# Nanobody mutations against ribosomal protein uL23

The target is bacterial large ribosomal subunit protein uL23: MKDPRDIIIAPHISERSMMDMEEKGWYTFKVALKSNKTEIKSAIEEIFDVAVEKVTTNRMPGKKRRMGHTQGRTPKWKKARVKLAEGDRIEIFEGV

The starting nanobody, numbered sequentially along its chain, is: EVQLQASGGGLVQAGGSLRLSCAASGRTLRVIIMAWFRQAPGKEREFVTAINTVFGSTSYTDSVKGRFTISRDNAKNTVYLEMNSLKPEDTAVYYCATPLRNTITLSSRPEDYNYWGQGTQVTVSS

Predicted starting complex, target first:
Amino acid sequence: MKDPRDIIIAPHISERSMMDMEEKGWYTFKVALKSNKTEIKSAIEEIFDVAVEKVTTNRMPGKKRRMGHTQGRTPKWKKARVKLAEGDRIEIFEGV
Amino acid sequence: EVQLQASGGGLVQAGGSLRLSCAASGRTLRVIIMAWFRQAPGKEREFVTAINTVFGSTSYTDSVKGRFTISRDNAKNTVYLEMNSLKPEDTAVYYCATPLRNTITLSSRPEDYNYWGQGTQVTVSS
């Protein structure tokens, strides 16, 4: 079994994801490209000691970038959105 | 519950290097944030560095930037502090700590940390 910390790579912070968290209790993460919803749900539940009601995933294309004299793309990644059970939360703000 | 074990301290000459380890046991998946603090005799405990063990992000106090590096080995549930270019002012007991809260943010405040390892002494001679 993969270490849960190898499945969940980073929080995904954008204006949209912050609104979704505040309004609906949905949290967004960058996750391992090869992970599935079941693995993602289990990883979040184990790491954060929460109950996950729903998981959705999307494969995200890399963004075009100009790098000096060349043009390339950032790597593909998988976005996961998770809905926590009522009353569960994950603090994602800095600890000030 | 979580237990933390800090090790790797010692005596070193100025300009030298040391590597500290903080091994976690118990409910190790709850160790989302790991921080190093240090306390010199007669002074308050001060923040040195922290790492998010899930995402790998780090934070450093200004006086150690460029000299100290925090890293993790999740397979061993261990966080490392590589200390280079050591100065006499780095002399202190070094503690590792993790918070109680279900958080992914890095904090430099000691009051945000609820589980503390026993310290390891670092002494840098001039």

All structures and changes in binding described here are computed, and none is confirmed by measurement.

## Arg30Asn + Val54Ala + Arg101Lys

What happens when each CDR receives a smaller side chain? The combination is predicted to be harmful. Neither the starting design nor this variant docks convincingly, so contacts cannot explain the difference. The starting design remains the template.

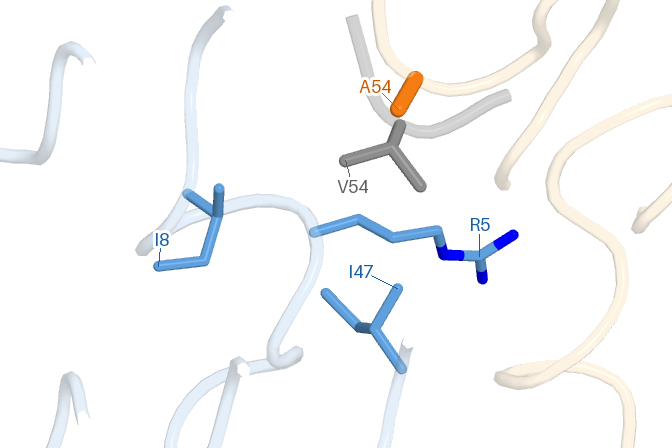
Val54Ala with the target's Arg5, Ile8 and Ile47; close-ups show the old side chain in gray, the new one in orange and target residues in blue. Dashes in these pictures mark polar contacts in a single prediction; only those that persist from model to model count as bonds in the text.

## Thr28Gln + Leu29Ile + Asn102Pro + Ile104Thr

How does the nanobody respond to paired mutations in CDR1 and CDR3? The modelled interaction gets stronger, and this variant becomes the template.

A definite pose emerges. In CDR1, Ile29 rests against the target's helical Pro4, Glu46 and Ile47, while Gln28 grazes its Arg5. In CDR3, Pro102 meets the target's Phe48, and both Pro102 and Thr104 form backbone hydrogen bonds with its Glu91. Thr104 also hydrogen-bonds to the target backbone at Glu91 and Ile92 and packs against Ile92. Proline may stiffen CDR3 for this pairing, but no mutation can be credited alone.

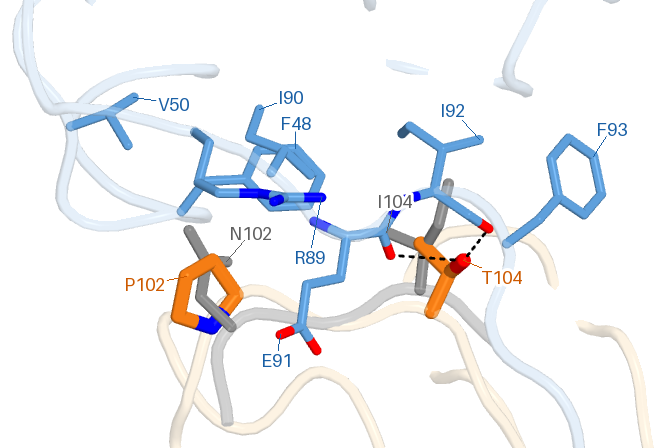
Asn102Pro and Ile104Thr with the target's Phe48, Val50 and Arg89 through Phe93.

## Leu106Ile

Does moving a side-chain branch in CDR3 matter? The mutation is computed to be favorable and is carried forward. Leu106 brushes the target's Val96, whereas Ile106 brushes its Glu94. Neither contact is substantial, but the binder's Thr104 now packs against the target's Phe48, suggesting an indirect effect on loop shape.

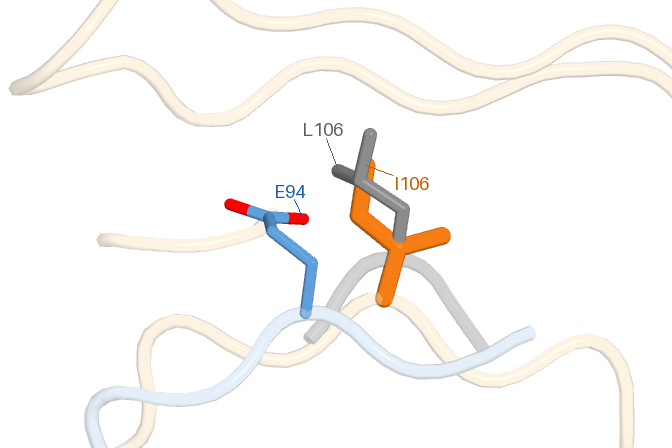
Leu106Ile with the target's Glu94.

## Thr104Asn

Is one small polar residue equivalent to another at CDR3 position 104? The modelled interaction gets weaker, so threonine stays. Thr104 combines packing against the target's Phe48 and Ile92 with hydrogen bonds to its Glu91 and Ile92 backbone. With asparagine, no reliable pose remains. Threonine's compact pairing of methyl and hydroxyl probably suits a spot that is both nonpolar and polar.

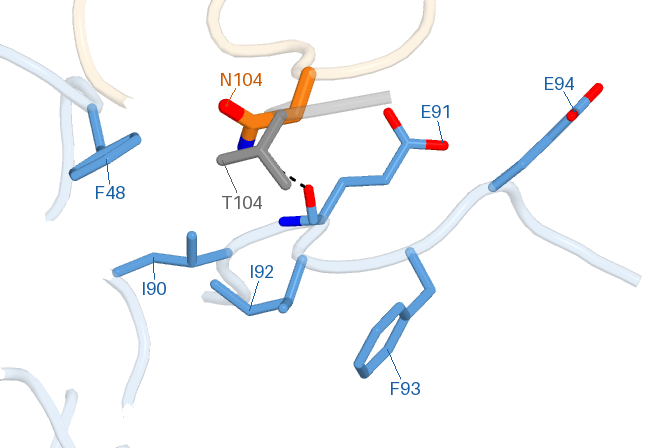
Thr104Asn with the target's Phe48 and Ile90 through Glu94.

## Thr105Tyr

What does an aromatic ring do at the next CDR3 position? The modelled interaction gets much stronger, and Tyr105 joins the template. Threonine packs only against the target's Glu94. Tyrosine also reaches its Phe93 and hydrogen-bonds to Glu94, while the binder's Thr103 gains a hydrogen bond to the target's Glu91 backbone. The broad ring plausibly covers this target loop better than a short side chain.

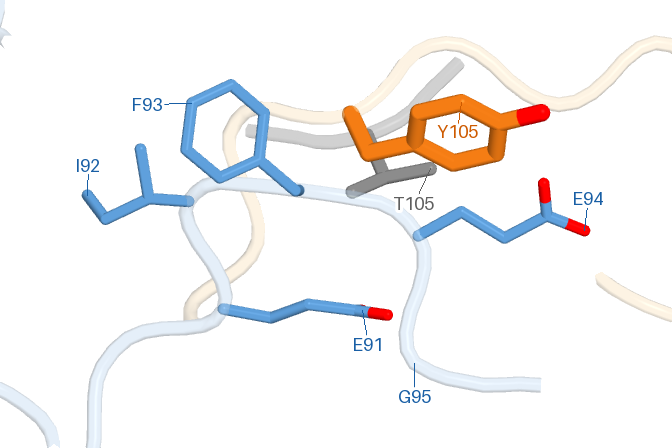
Thr105Tyr with the target's Glu91 through Gly95.

## Arg109Lys

What follows from exchanging one positive residue for another farther along CDR3? The swap is predicted to be harmless but brings no clear gain, and the template keeps arginine. Neither side chain makes lasting contact with the target, which fits the neutral result.

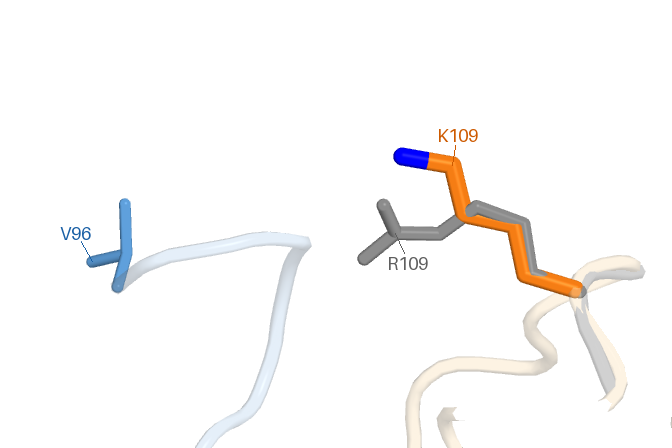
Arg109Lys with the target's Val96.

## Arg30Asn + Ile32Leu + Thr53Tyr + Tyr105Arg

How do these mutations across all three CDRs combine? They are computed to be strongly unfavorable and are discarded.

In the template, Arg30 forms a salt bridge with the target's Asp49, Ile32 packs against its Ile47 and Phe48, Thr53 skims its Arg5, and Tyr105 lies on its Phe93 and Glu94. The variant has no dependable pose. Losing the charge pair or the ring could contribute, but the effects cannot be separated.

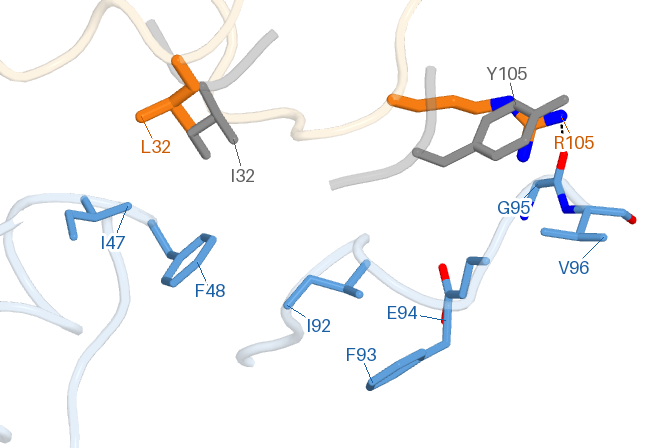
Tyr105Arg and Ile32Leu with the target's Ile47, Phe48 and Ile92 through Val96.

## Tyr105Leu

What if position 105 is hydrophobic but not aromatic? The mutation is predicted to be harmful, and tyrosine stays. Leucine touches the target from Glu91 through Glu94 but lacks tyrosine's hydrogen bond to Glu94. The binder's Val54 also loses contact with the target's Arg5, and its Thr103 no longer bonds to the Glu91 backbone. A branched side chain may seat the nanobody less well than a flat ring.

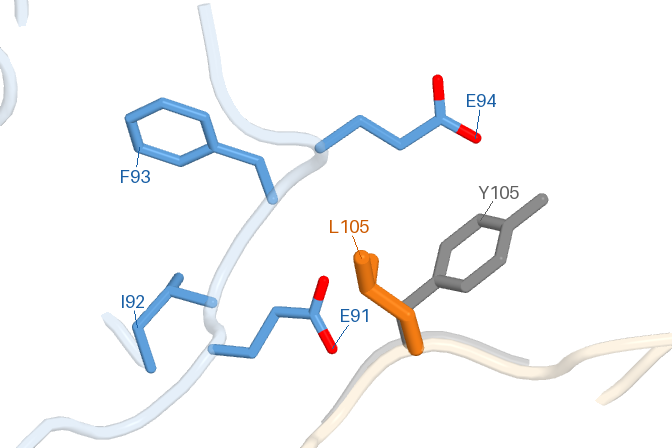
Tyr105Leu with the target's Glu91 through Glu94.

## Pro102Asn + Thr104Ile + Tyr105Ser

What comes of restoring two original CDR3 residues alongside serine at 105? The modelled interaction gets much weaker, leaving the template unchanged. The mutations remove the proline lying against the target's Phe48 and Ile90, the threonine bonded to its backbone, and the ring on its Phe93. No credible pose survives, and any of these losses could be responsible.

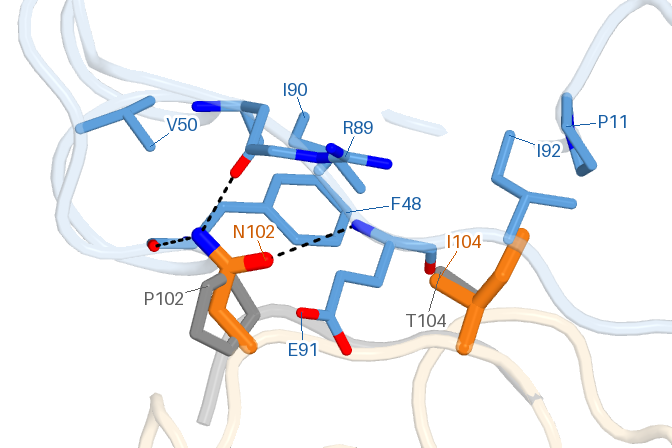
Pro102Asn and Thr104Ile with the target's Pro11, Phe48, Val50 and Arg89 through Ile92.

## Arg30Lys + Ile32His + Tyr105Phe

How does the design fare with lysine and histidine in CDR1 and phenylalanine in CDR3? This set is predicted to be very harmful and is dropped. Its docking is too uncertain to show new contacts. Lysine might reach the target's Asp49 differently from arginine, and polar histidine might fit its Ile47 and Phe48 poorly. Phenylalanine removes the hydroxyl near its Glu94. This variant alone cannot distinguish these possibilities.

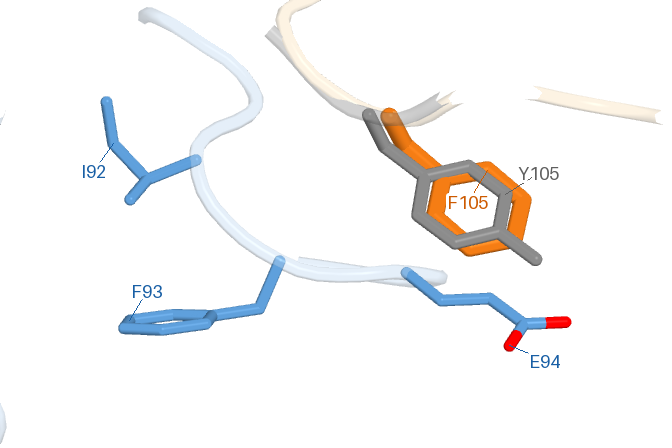
Tyr105Phe with the target's Ile92, Phe93 and Glu94.

## Gln28Tyr + Ile32Val + Asn114Asp

What is the effect of resizing two CDR1 residues and adding a negative charge to CDR3? Together the mutations are computed to be favorable, giving a new template.

Tyr28, like glutamine, only grazes the target's Arg5. Val32 keeps contact with its Phe48 but gives up Ile47, and position 114 stays off the interface. The gains appear elsewhere: the binder's Arg27 forms a salt bridge with the target's Asp49, while Ile29 and Tyr105 reach the target's Arg5 and Glu91, respectively. CDR1 may settle differently, though the responsible mutation is unknown.

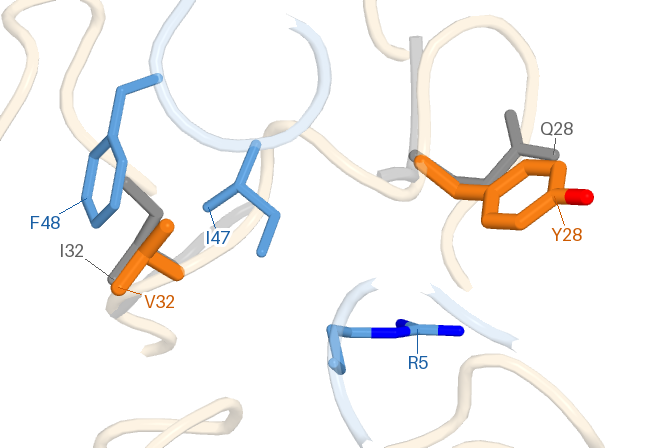
Ile32Val and Gln28Tyr with the target's Arg5, Ile47 and Phe48.

## Asn52Ser + Pro102Asn + Tyr105Ser

What do polar replacements at one CDR2 and two CDR3 positions accomplish? The modelled interaction becomes far weaker, and the template stands.

Position 52 has no persistent contact either way. Asn102 adds hydrogen bonds to the target backbone at Phe48 and Arg89 but loses proline's packing against Val50 and Ile90. Ser105 bonds to the target backbone at Phe93 and Glu94 but no longer packs against Glu91 or Phe93. The binder's Thr103 also loses a hydrogen bond to the target's Glu91. The new bonds apparently cannot repay the lost packing.

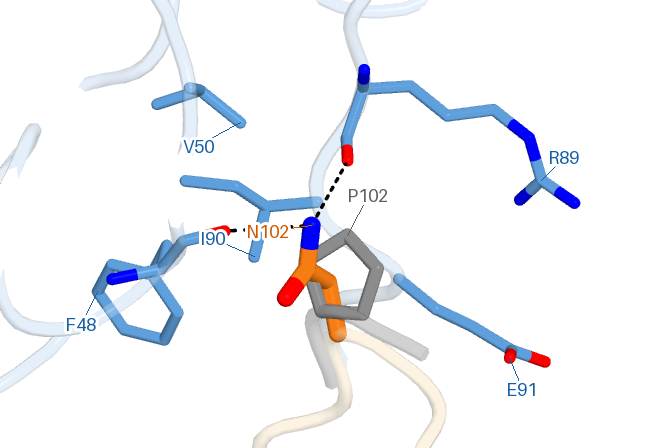
Pro102Asn with the target's Phe48, Val50 and Arg89 through Glu91.

## Tyr28Thr + Pro102Asn + Tyr105Thr

What happens when these three positions return to their starting residues? The reversion is computed to be highly unfavorable and is not kept.

Thr28 still only skims the target's Arg5, and Asn102 again trades packing for hydrogen bonds. Thr105 makes faint contact with the target loop that tyrosine covers. The binder's Arg27 loses its salt bridge to the target's Asp49, and its Thr103 loses the bond to the Glu91 backbone. Since Pro102Asn always accompanies removal of Tyr105, its own cost is uncertain.

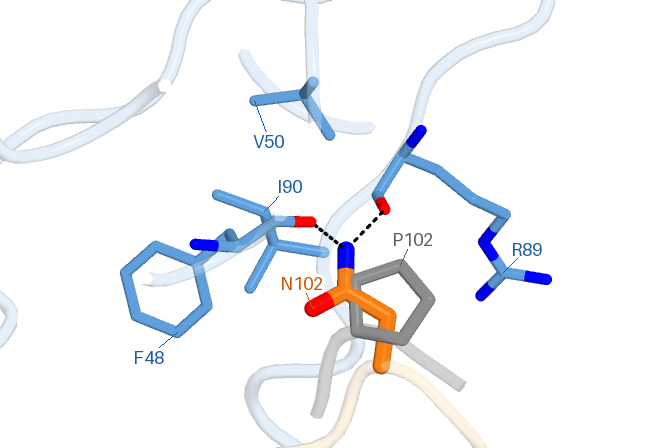
Pro102Asn with the target's Phe48, Val50, Arg89 and Ile90.

## Pro99Val

What does valine do in place of proline near the start of CDR3? It is predicted to be harmful, so proline remains. Neither residue steadily touches the target, yet the binder's Tyr105 loses its packing against the target's Glu91 and its hydrogen bond to Glu94. Proline's restricted backbone probably helps position the loop from a distance.

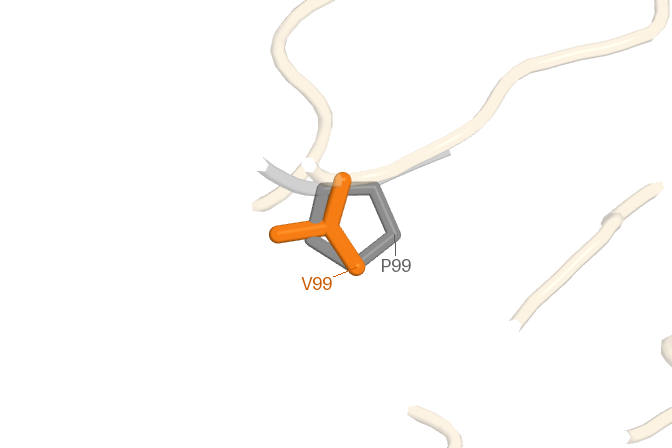
Pro99Val, with no target residue close enough to be drawn.

## Phe55Asn

How does a polar amide compare with a ring in CDR2? The modelled interaction weakens sharply, and phenylalanine is retained. Phe55 sits on the target's Ile9, Ala10, Pro11 and Phe29, a nonpolar patch formed by strands. With asparagine the pose becomes unreliable, suggesting that this ring is a hydrophobic anchor.

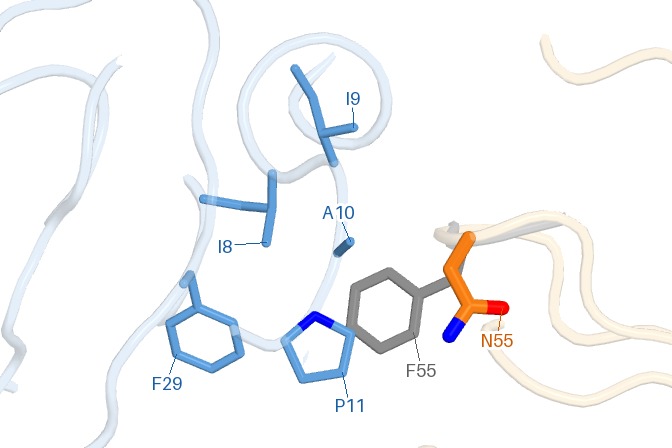
Phe55Asn, laid onto the template's pose, with the target's Ile8 through Pro11 and Phe29.

## Tyr105Met

How does a flexible hydrophobic chain behave at position 105? Methionine is computed to be unfavorable and is not adopted. It keeps tyrosine's contacts with the target's Glu91, Phe93 and Glu94 and adds Ile92, but loses the hydrogen bond. As with leucine, touching more residues does not help, perhaps because the flat ring fits better.

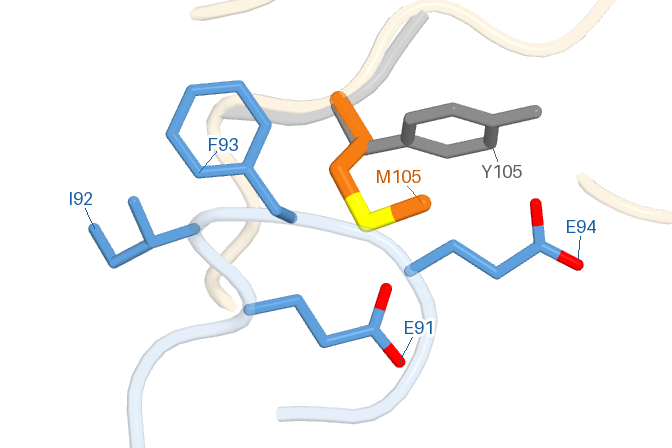
Tyr105Met with the target's Glu91 through Glu94.

## Tyr105Phe

What happens when only tyrosine's hydroxyl is removed? The mutation is predicted to be harmless, with no clear advantage, so the template keeps tyrosine. Phenylalanine packs against the same target residues without hydrogen-bonding to Glu94. The ring therefore seems to matter more than that bond. The earlier loss with Arg30Lys + Ile32His + Tyr105Phe probably arises in CDR1, although that variant uses a different template.

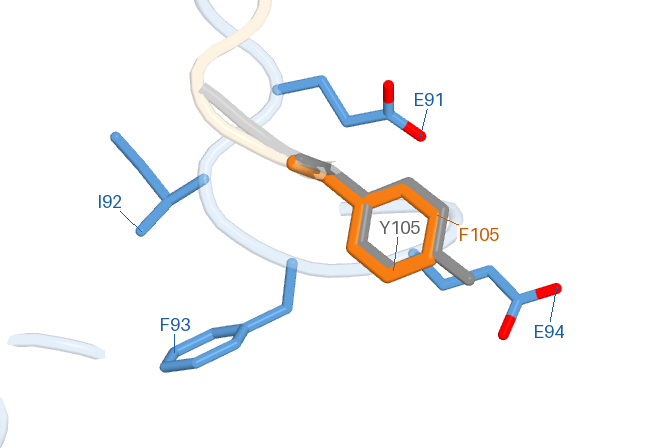
Tyr105Phe with the target's Glu91 through Glu94.

## The resulting design

The best design is the template established by Gln28Tyr + Ile32Val + Asn114Asp. It has a well-defined modelled interface and is predicted to bind far more strongly than the start, from which it differs by Thr28Tyr + Leu29Ile + Ile32Val + Asn102Pro + Ile104Thr + Thr105Tyr + Leu106Ile + Asn114Asp.

Its sequence is: EVQLQASGGGLVQAGGSLRLSCAASGRYIRVVIMAWFRQAPGKEREFVTAINTVFGSTSYTDSVKGRFTISRDNAKNTVYLEMNSLKPEDTAVYYCATPLRPTTYISSRPEDYDYWGQGTQVTVSS

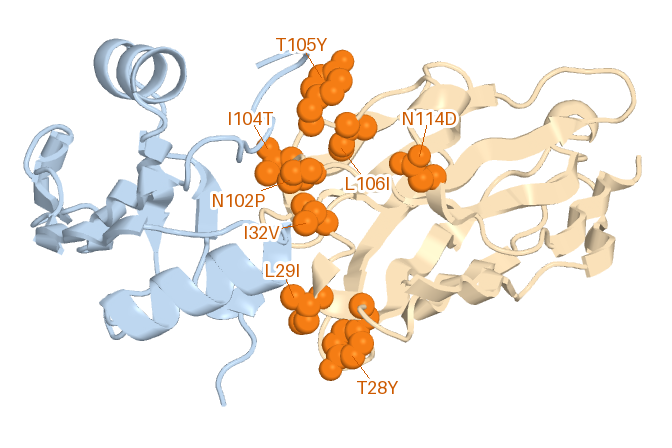
The whole final complex, with the target in pale blue, the binder in pale orange and side chains that differ from the start as orange spheres.

## What uL23 wants from a binder

The predictions favor a CDR3 that pairs with the target backbone at Glu91 and Ile92. Thr104 and an aromatic ring at 105 have the clearest support, with Pro99 and Ile106 apparently shaping the loop. Pro102 covers the target's Phe48, Val50 and Ile90, while Arg101 and Thr103 offer a salt bridge and hydrogen bonds to its Glu91.

In CDR2, the predictions favor Phe55 on the target's nonpolar strand patch, with Val54 against its Arg5, Ile8 and Ile47. The favored CDR1 places aliphatic Ile29 and Val32 on the target's helices and positive Arg27 and Arg30 beside its Asp49, although these positions are never tested singly. Framework residues Asn74 and Asn77 hydrogen-bond to the target's Arg5.

The predictions argue against asparagine at binder positions 55 or 104, valine at 99, nonaromatic residues at 105, and giving up close packing merely to add hydrogen bonds.